# A nanobody on the helical face of a sulfur-relay protein

The surface covered by this nanobody consists mainly of two neighbouring helices and the loops around them. It belongs to tRNA 2-thiouridine synthesizing protein D from Umboniibacter. All the structures and changes in binding described here come from computation, with no laboratory measurement.

Target sequence: MKFSLLISCAPQLSEMHHNALSFAQAVLDSGHTLESVFFWGEGTSTALKTSVSPRDEHDAATLWRDIAALGGTDLNVCIASATRRGILNKSEAKRHDLPDATVASGFNIVGLGALIEAELSADRVVRF

Starting nanobody: EVQLVESGGGLVQAGGSLRLSCAASGFSIIDYAAYWYRQAPGKEREWVAAIIVSGWTRYADSVKGRFTISRDNSKNTVYLQMNSLKPEDTAVYYCNVMRYIYGGDKEYYWGQGTQVTVSS

Folding the sequences together gives this model.
Amino acid sequence: MKFSLLISCAPQLSEMHHNALSFAQAVLDSGHTLESVFFWGEGTSTALKTSVSPRDEHDAATLWRDIAALGGTDLNVCIASATRRGILNKSEAKRHDLPDATVASGFNIVGLGALIEAELSADRVVRF
Amino acid sequence: EVQLVESGGGLVQAGGSLRLSCAASGFSIIDYAAYWYRQAPGKEREWVAAIIVSGWTRYADSVKGRFTISRDNSKNTVYLQMNSLKPEDTAVYYCNVMRYIYGGDKEYYWGQGTQVTVSS
């Protein structure tokens, strides 16, 4: 089966975001396809390049990037949610006269069309 | 001096077992995902197994259930336990470690390989 995930919770909200990471691994371990993970709302904080957690031994972005690499998964971030939260790629930073990109490597800033495509392509869309 | 060195290869009969080691020196593997690849004569290098920083593991279908990747961060070493070996497993086995560094680039180290030969 083909899965995509929608994630609206920040990694600092711990239980729900951790459940999403565990679910992603379980999808792949079960021989299913994880096509995309779409971060929106507070979930976009996962993709902030400078985000740190003093109590977290493993950075959420690193875990998502590793999962995506092993599953062939797109990691997508809602452009509207990201912009509001200062999470920008290079072209978006320049477009807003800001000095640098702030999006973590391996995450793609995308519009709503990517979510629609995921819903049309996936057999299951799971929300966290 | 940064180095990855594979060892433990050799000649083994079909159905036998080998354990490969990949020892890192000059850096710590704790922040790296680790991978095993193999390359048979005349073929392209293929991925075999992975272990990421959290300990989650993945395997190519051709080795699943027979091979086990593991790591010992205190010994700065990655292992590949290979059981139920088949002639098709004959290849040079390469260890690779990778992490993301600041700015988003990937930092890789590769070992030079160890030969595994499985006779029928």

Residues are numbered sequentially along each chain, without an antibody numbering scheme. One target helix presents Gln25, Leu28 and Asp29, and the other runs through Arg65, Asp66, Ile67 and Leu70. The binder's Trp56, in CDR2, lies across both, while CDR3 reaches toward the target's Lys49 and Ser105. Each variant is built from the best design so far and compared with it.

## The binding loops and the rim of the site

The first variant, Y32F + G104L, has much weaker predicted binding. The binder's Tyr32, in CDR1, has no consistent contact, whereas Gly104, in CDR3, forms a backbone hydrogen bond to the target's Ser105. The variant cannot be placed reliably on the target. Leucine may forbid a backbone shape that glycine allows, but the two replacements are not separated here.

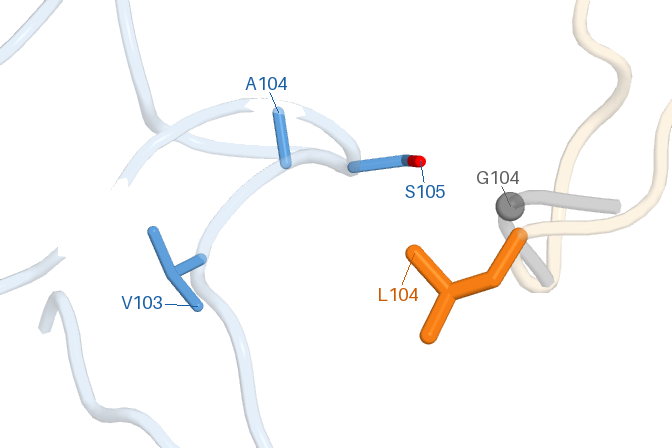
G104L beside the target's Val103, Ala104 and Ser105, with the old side chain in gray, the new one in orange and target residues in blue. Only one of the repeated predictions is pictured each time, with dashes for its possible hydrogen bonds; some don't hold up in repeat predictions, and the text doesn't count them.

With R58K, predicted affinity decreases sharply. The binder's Arg58, in CDR2, lies against the target's Leu28 and Leu70 and donates a hydrogen bond to the Leu28 backbone. Lysine keeps the charge but lacks the broad guanidinium group. That may matter in this setting, although the model gives no dependable arrangement in which to check.

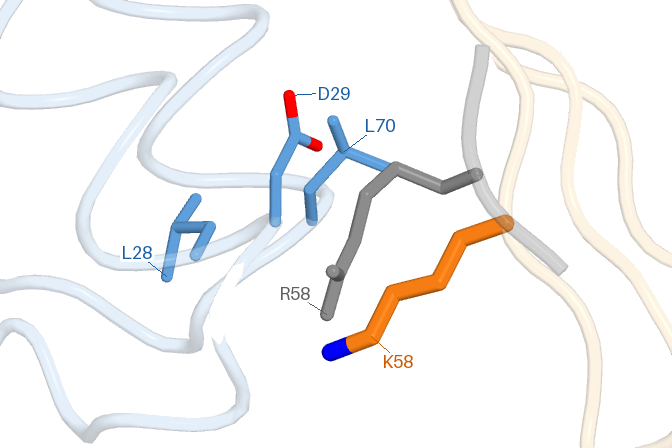
R58K near the target's Leu28, Asp29 and Leu70.

T57I is far inferior by the score. The binder's Thr57 only grazes the target's Asp29, and with isoleucine the binding mode becomes uncertain. So faint a contact does not explain the loss.

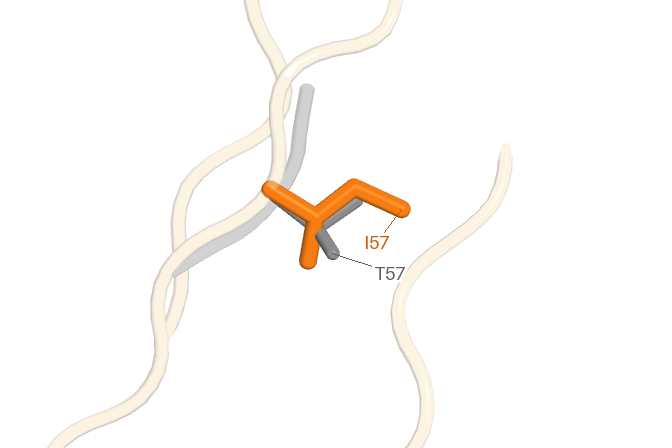
T57I laid onto the earlier design's pose, with no target residue close enough to be drawn.

Predicted binding is also much weaker for V53R. The binder's Val53 rests against the target's His58, and no convincing complex emerges with arginine. A long, charged side chain may be hard to accommodate where a compact, nonpolar one sat.

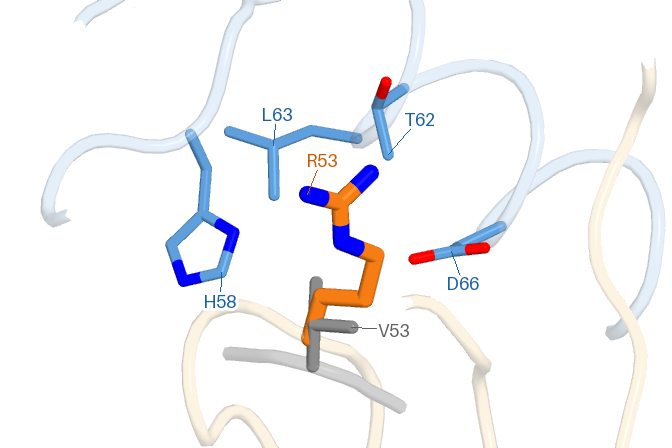
V53R among the target's His58, Thr62, Leu63 and Asp66.

Y102N decreases predicted affinity. In CDR3, Tyr102 leans on the target's Lys49, while asparagine finds no lasting partner. An aromatic ring offers a broad surface to a lysine side chain, and the small amide probably cannot replace it.

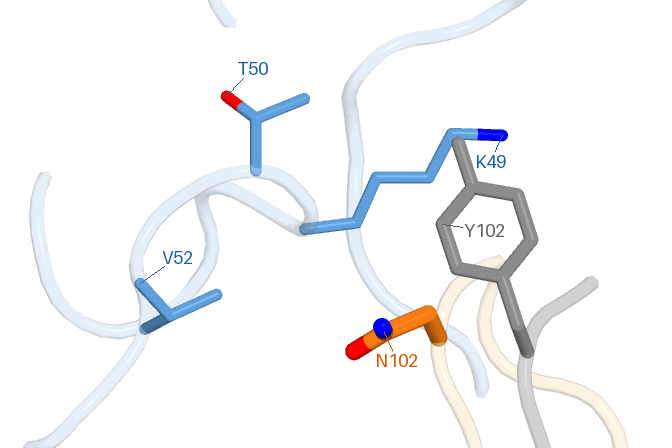
Y102N near the target's Lys49, Thr50 and Val52.

For S54T, predicted binding is far weaker. The binder's Ser54 brushes the target's His58 and Leu63, and the threonine variant has no well-defined placement. Threonine keeps the hydroxyl but branches at the beta carbon, which could strain this CDR2 turn or crowd the target.

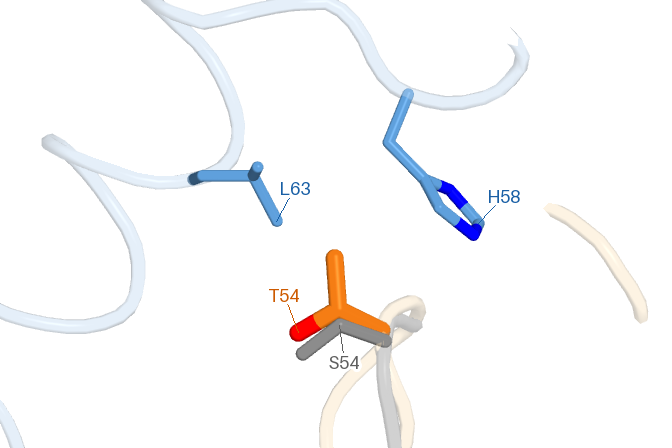
S54T laid onto the earlier design's pose, beside the target's His58 and Leu63.

Y102E + G104L is greatly inferior by the score. It alters both CDR3 residues that meet the target's Lys49 and Ser105. Glutamate could in principle pair with the lysine, but no trustworthy complex supports that idea. Both variants containing Leu104 fare badly, though neither tests it alone. The starting design remains the best so far.

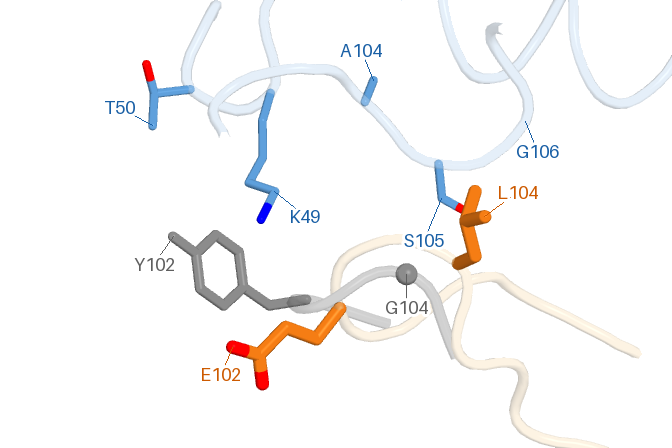
Y102E + G104L laid onto the earlier design's pose, near the target's Lys49, Thr50, Ser105 and Gly106.

## The CDR2 turn and its neighbours

S54R increases predicted affinity and becomes the best design so far. Where serine made only glancing contact, the binder's Arg54 lies against the target's His58, hydrogen-bonds to it and forms a salt bridge with Asp66. Its length and positive charge suit that acidic partner.

The whole nanobody also shifts. Its Tyr35 gains a hydrogen bond to the backbone of the target's Ala69, and its Ile52 now meets Ala69 and Leu70. Meanwhile the binder's Ala50, Val53 and Trp56 draw away from Leu70, His58 and Gln25, respectively. The benefit may therefore reflect the new position as well as the salt bridge.

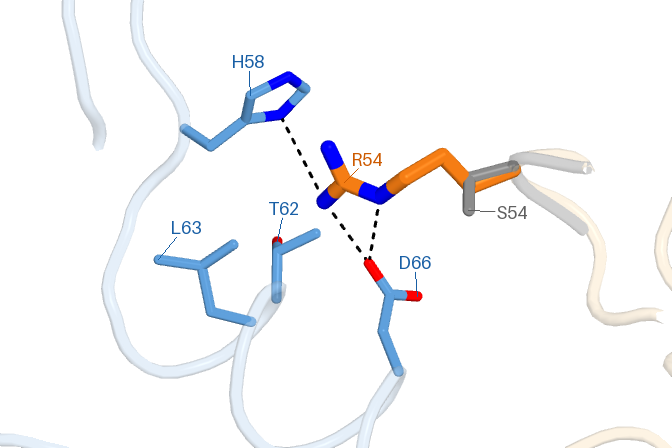
S54R with the old binder laid onto the new pose, near the target's His58, Thr62, Leu63 and Asp66.

R54K + I101M makes predicted binding much weaker. Arg54 is lost as a partner for the target's His58 and Asp66, while Ile101, in CDR3, had only skimmed Ser105 and Gly106. The resulting complex is too uncertain to interpret. Lysine may not reproduce arginine's hydrogen bonds, but methionine could also be responsible.

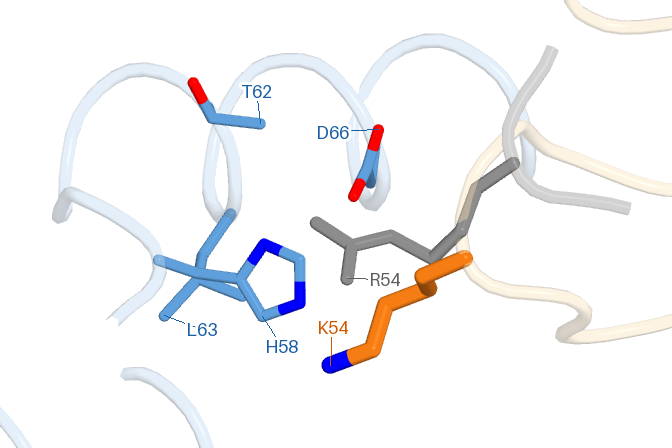
R54K beside the target's His58, Thr62, Leu63 and Asp66.

With R54V, predicted affinity falls steeply, and the model no longer settles on a binding mode. Valine can supply neither the hydrogen bond to the target's His58 nor the salt bridge to Asp66. Like threonine, it is beta-branched, which suggests that this shape is unwelcome at binder position 54.

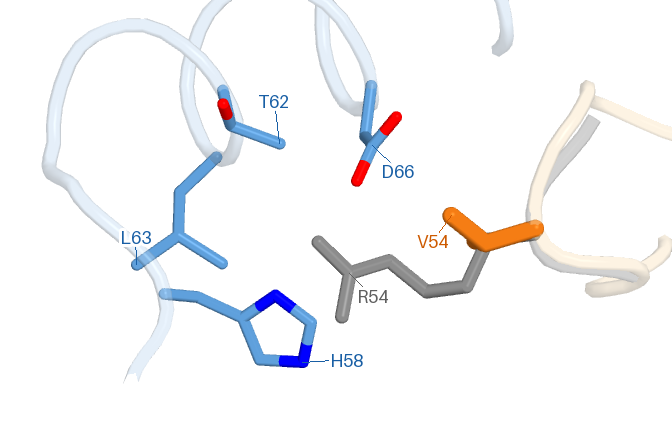
R54V laid onto the earlier design's pose, near the target's His58, Thr62, Leu63 and Asp66.

## Opposite the target's Ala69 and Leu70

A50M is far inferior by the score. The binder's Ala50, at the base of CDR2, is now only just within reach of the target's Leu70. Methionine might seem a good hydrophobic filler, yet it yields no credible complex. A light contact need not mean there is room for a larger residue.

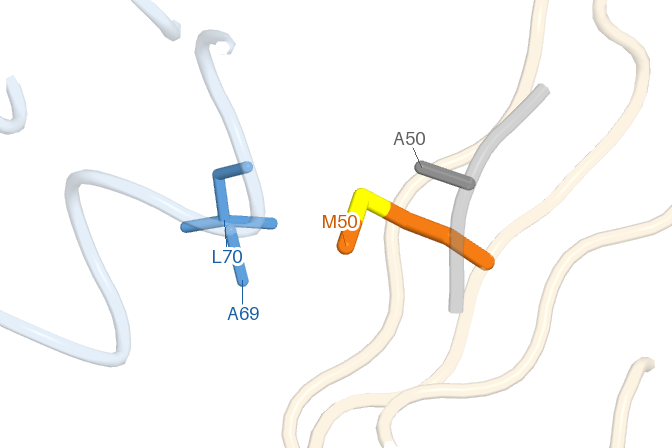
A50M next to the target's Ala69 and Leu70.

Predicted binding is stronger for I30R + I52A, and both replacements are carried forward. Binder position 30, in CDR1, has no regular target contact as either isoleucine or arginine. At position 52, alanine keeps the contacts with the target's Asp66 and Leu70 but gives up Ala69.

Nearby, the binder's Arg54 now touches Leu63, and Trp56 meets Gln25 and hydrogen-bonds to Asp29. A smaller residue at 52 may let CDR2 settle more closely, but neither replacement can be credited alone.

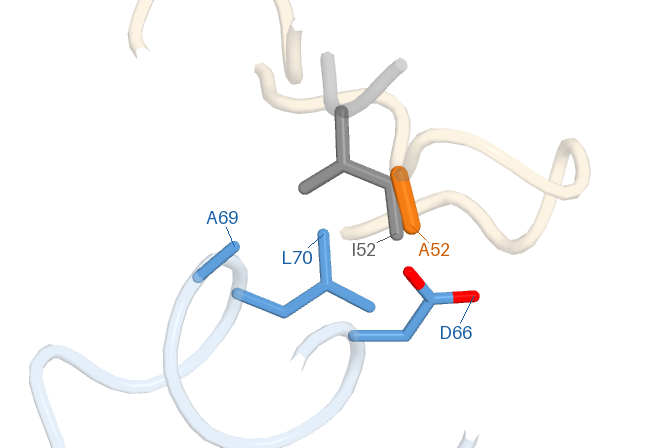
I52A facing the target's Asp66, Ala69 and Leu70.

A33M greatly decreases predicted affinity. The binder's Ala33, in CDR1, sits at the edge of contact with the target's Ala69, and the methionine variant cannot be positioned with confidence. As at position 50, the likely difficulty is bulk close to the helix.

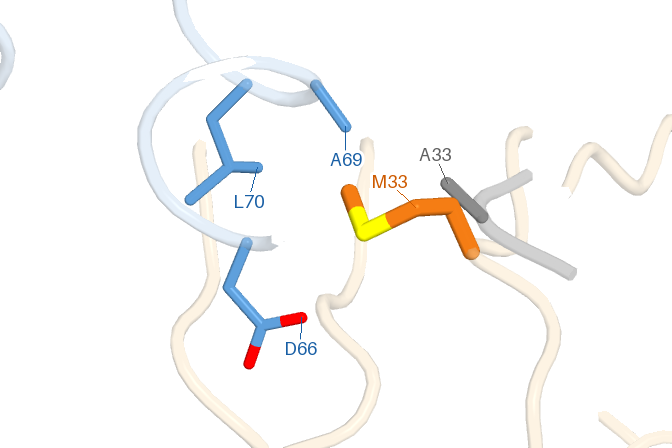
A33M near the target's Asp66, Ala69 and Leu70.

Y35F + R58S gives much weaker predicted binding. Phenylalanine lacks the hydroxyl through which the binder's Tyr35 bonds to the backbone of the target's Ala69. Serine is probably too short to replace Arg58, which at this stage covers Leu28 and Leu70 and bonds to the backbones of the target's His32 and Leu70. No reliable structure results, and either loss could matter.

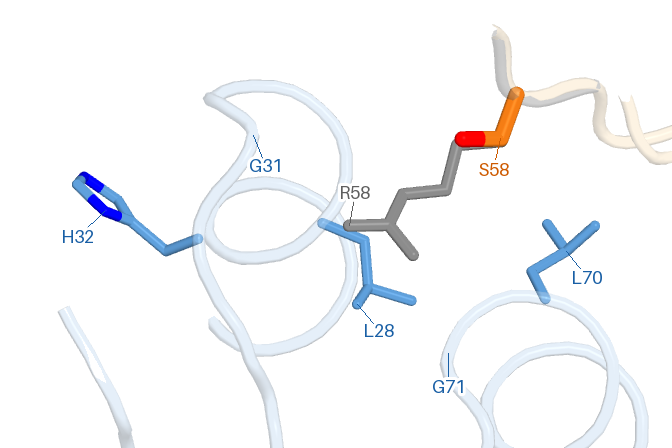
R58S laid onto the earlier design's pose, near the target's Leu28, Gly31, His32, Leu70 and Gly71.

## CDR2 along the helices

R54S increases predicted affinity and becomes the best design so far, restoring the starting residue. By this point the binder's Arg54 no longer makes its salt bridge; it touches the target's Leu63 and bonds to Asp66 through its backbone. Serine keeps that backbone bond, adds a side-chain hydrogen bond to Asp66 and lies against His58.

The binder's Ala50, Val53 and Trp56 also gain contacts with Leu70, Thr62 and Asp66, respectively. With the loop seated this way, a short hydroxyl seems to serve Asp66 better than a long cation. The preferred residue can change when its surroundings do.

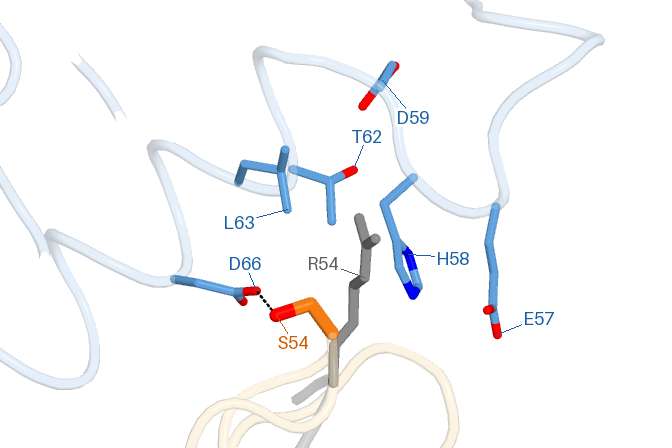
R54S among the target's Glu57, His58, Asp59, Thr62, Leu63 and Asp66.

Tried in this background, R58K leaves predicted binding about the same, and arginine is retained. The binder's Arg58 touches the target's Leu28 and Leu70 and bonds to both backbones. Lysine keeps the bond to Leu28 and the nonpolar contact with Leu70. The contrast with its earlier large penalty suggests that a better-anchored CDR2 depends less on this one side chain.

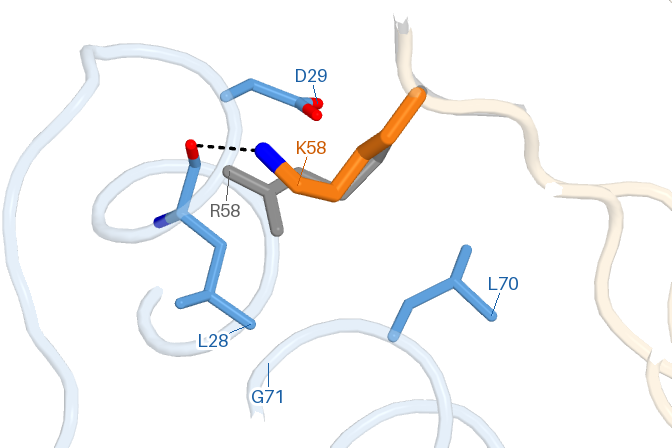
R58K near the target's Leu28, Asp29, Leu70 and Gly71.

For V53Y, predicted binding is weaker, so valine stays. Both residues make a backbone hydrogen bond to the target's Asp66, but valine contacts Thr62 whereas tyrosine reaches Arg65 and Ala69. The binder's Arg58 gains a salt bridge with Asp29, while Trp56 loses both its hydrogen bond and its close contact with that residue. The larger ring appears to disturb the loop at a cost the new contacts do not repay.

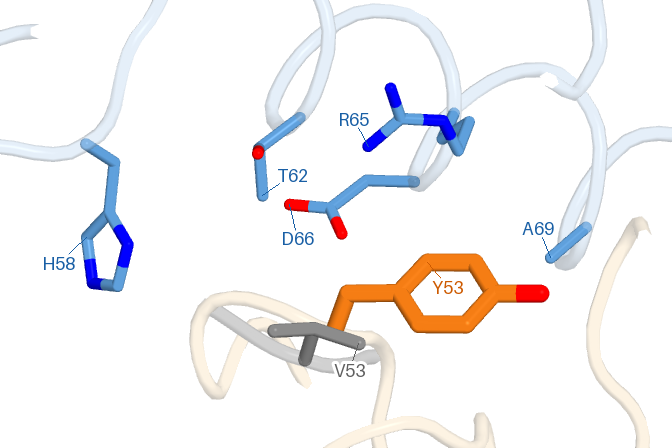
V53Y among the target's His58, Thr62, Arg65, Asp66 and Ala69.

## The interface as a whole

The best design overall is the starting nanobody with I30R + I52A, position 54 having returned to serine. Its predicted binding is far stronger than at the start, and its interface is modelled with confidence.

Final nanobody: EVQLVESGGGLVQAGGSLRLSCAASGFSIRDYAAYWYRQAPGKEREWVAAIAVSGWTRYADSVKGRFTISRDNSKNTVYLQMNSLKPEDTAVYYCNVMRYIYGGDKEYYWGQGTQVTVSS

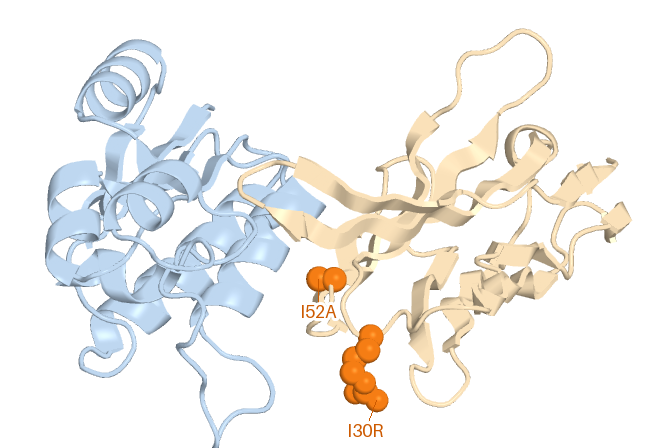
The final complex, with the target in pale blue, the binder in pale orange and the side chains that differ from the start as orange spheres.

The predictions favor a CDR2 that fits closely against the two helices. The binder's Trp56, never replaced here, spreads over the hydrophobic Leu28, Ile67 and Leu70 and hydrogen-bonds to Asp29. The target's Asp66 takes hydrogen bonds from the backbones of Val53 and Ser54 and from the serine hydroxyl. Position 58 suits a long donor that reaches backbone carbonyls: arginine, or lysine in the later background.

Around the target's Ala69 and Leu70, the favored design has alanines at binder positions 33, 50 and 52, with Tyr35 bonding to the Ala69 backbone and Met98 against that residue. In CDR3, Tyr100 covers Arg65, Ala68 and Ala69, Tyr102 now engages Lys90, and Gly103 and Gly104 make backbone bonds to the target's Gly106 and Asn108. Arg30 is retained, but its contribution is unknown.

The predictions argue against bulk at binder positions 33, 50 and 53, beta-branching at 54, isoleucine at 57 and loss of the ring at 102. More tentatively, they discourage leucine at 104. Above all, they favor compact side chains where the binder approaches the Asp66 helix, with larger aromatic residues spreading out on either side.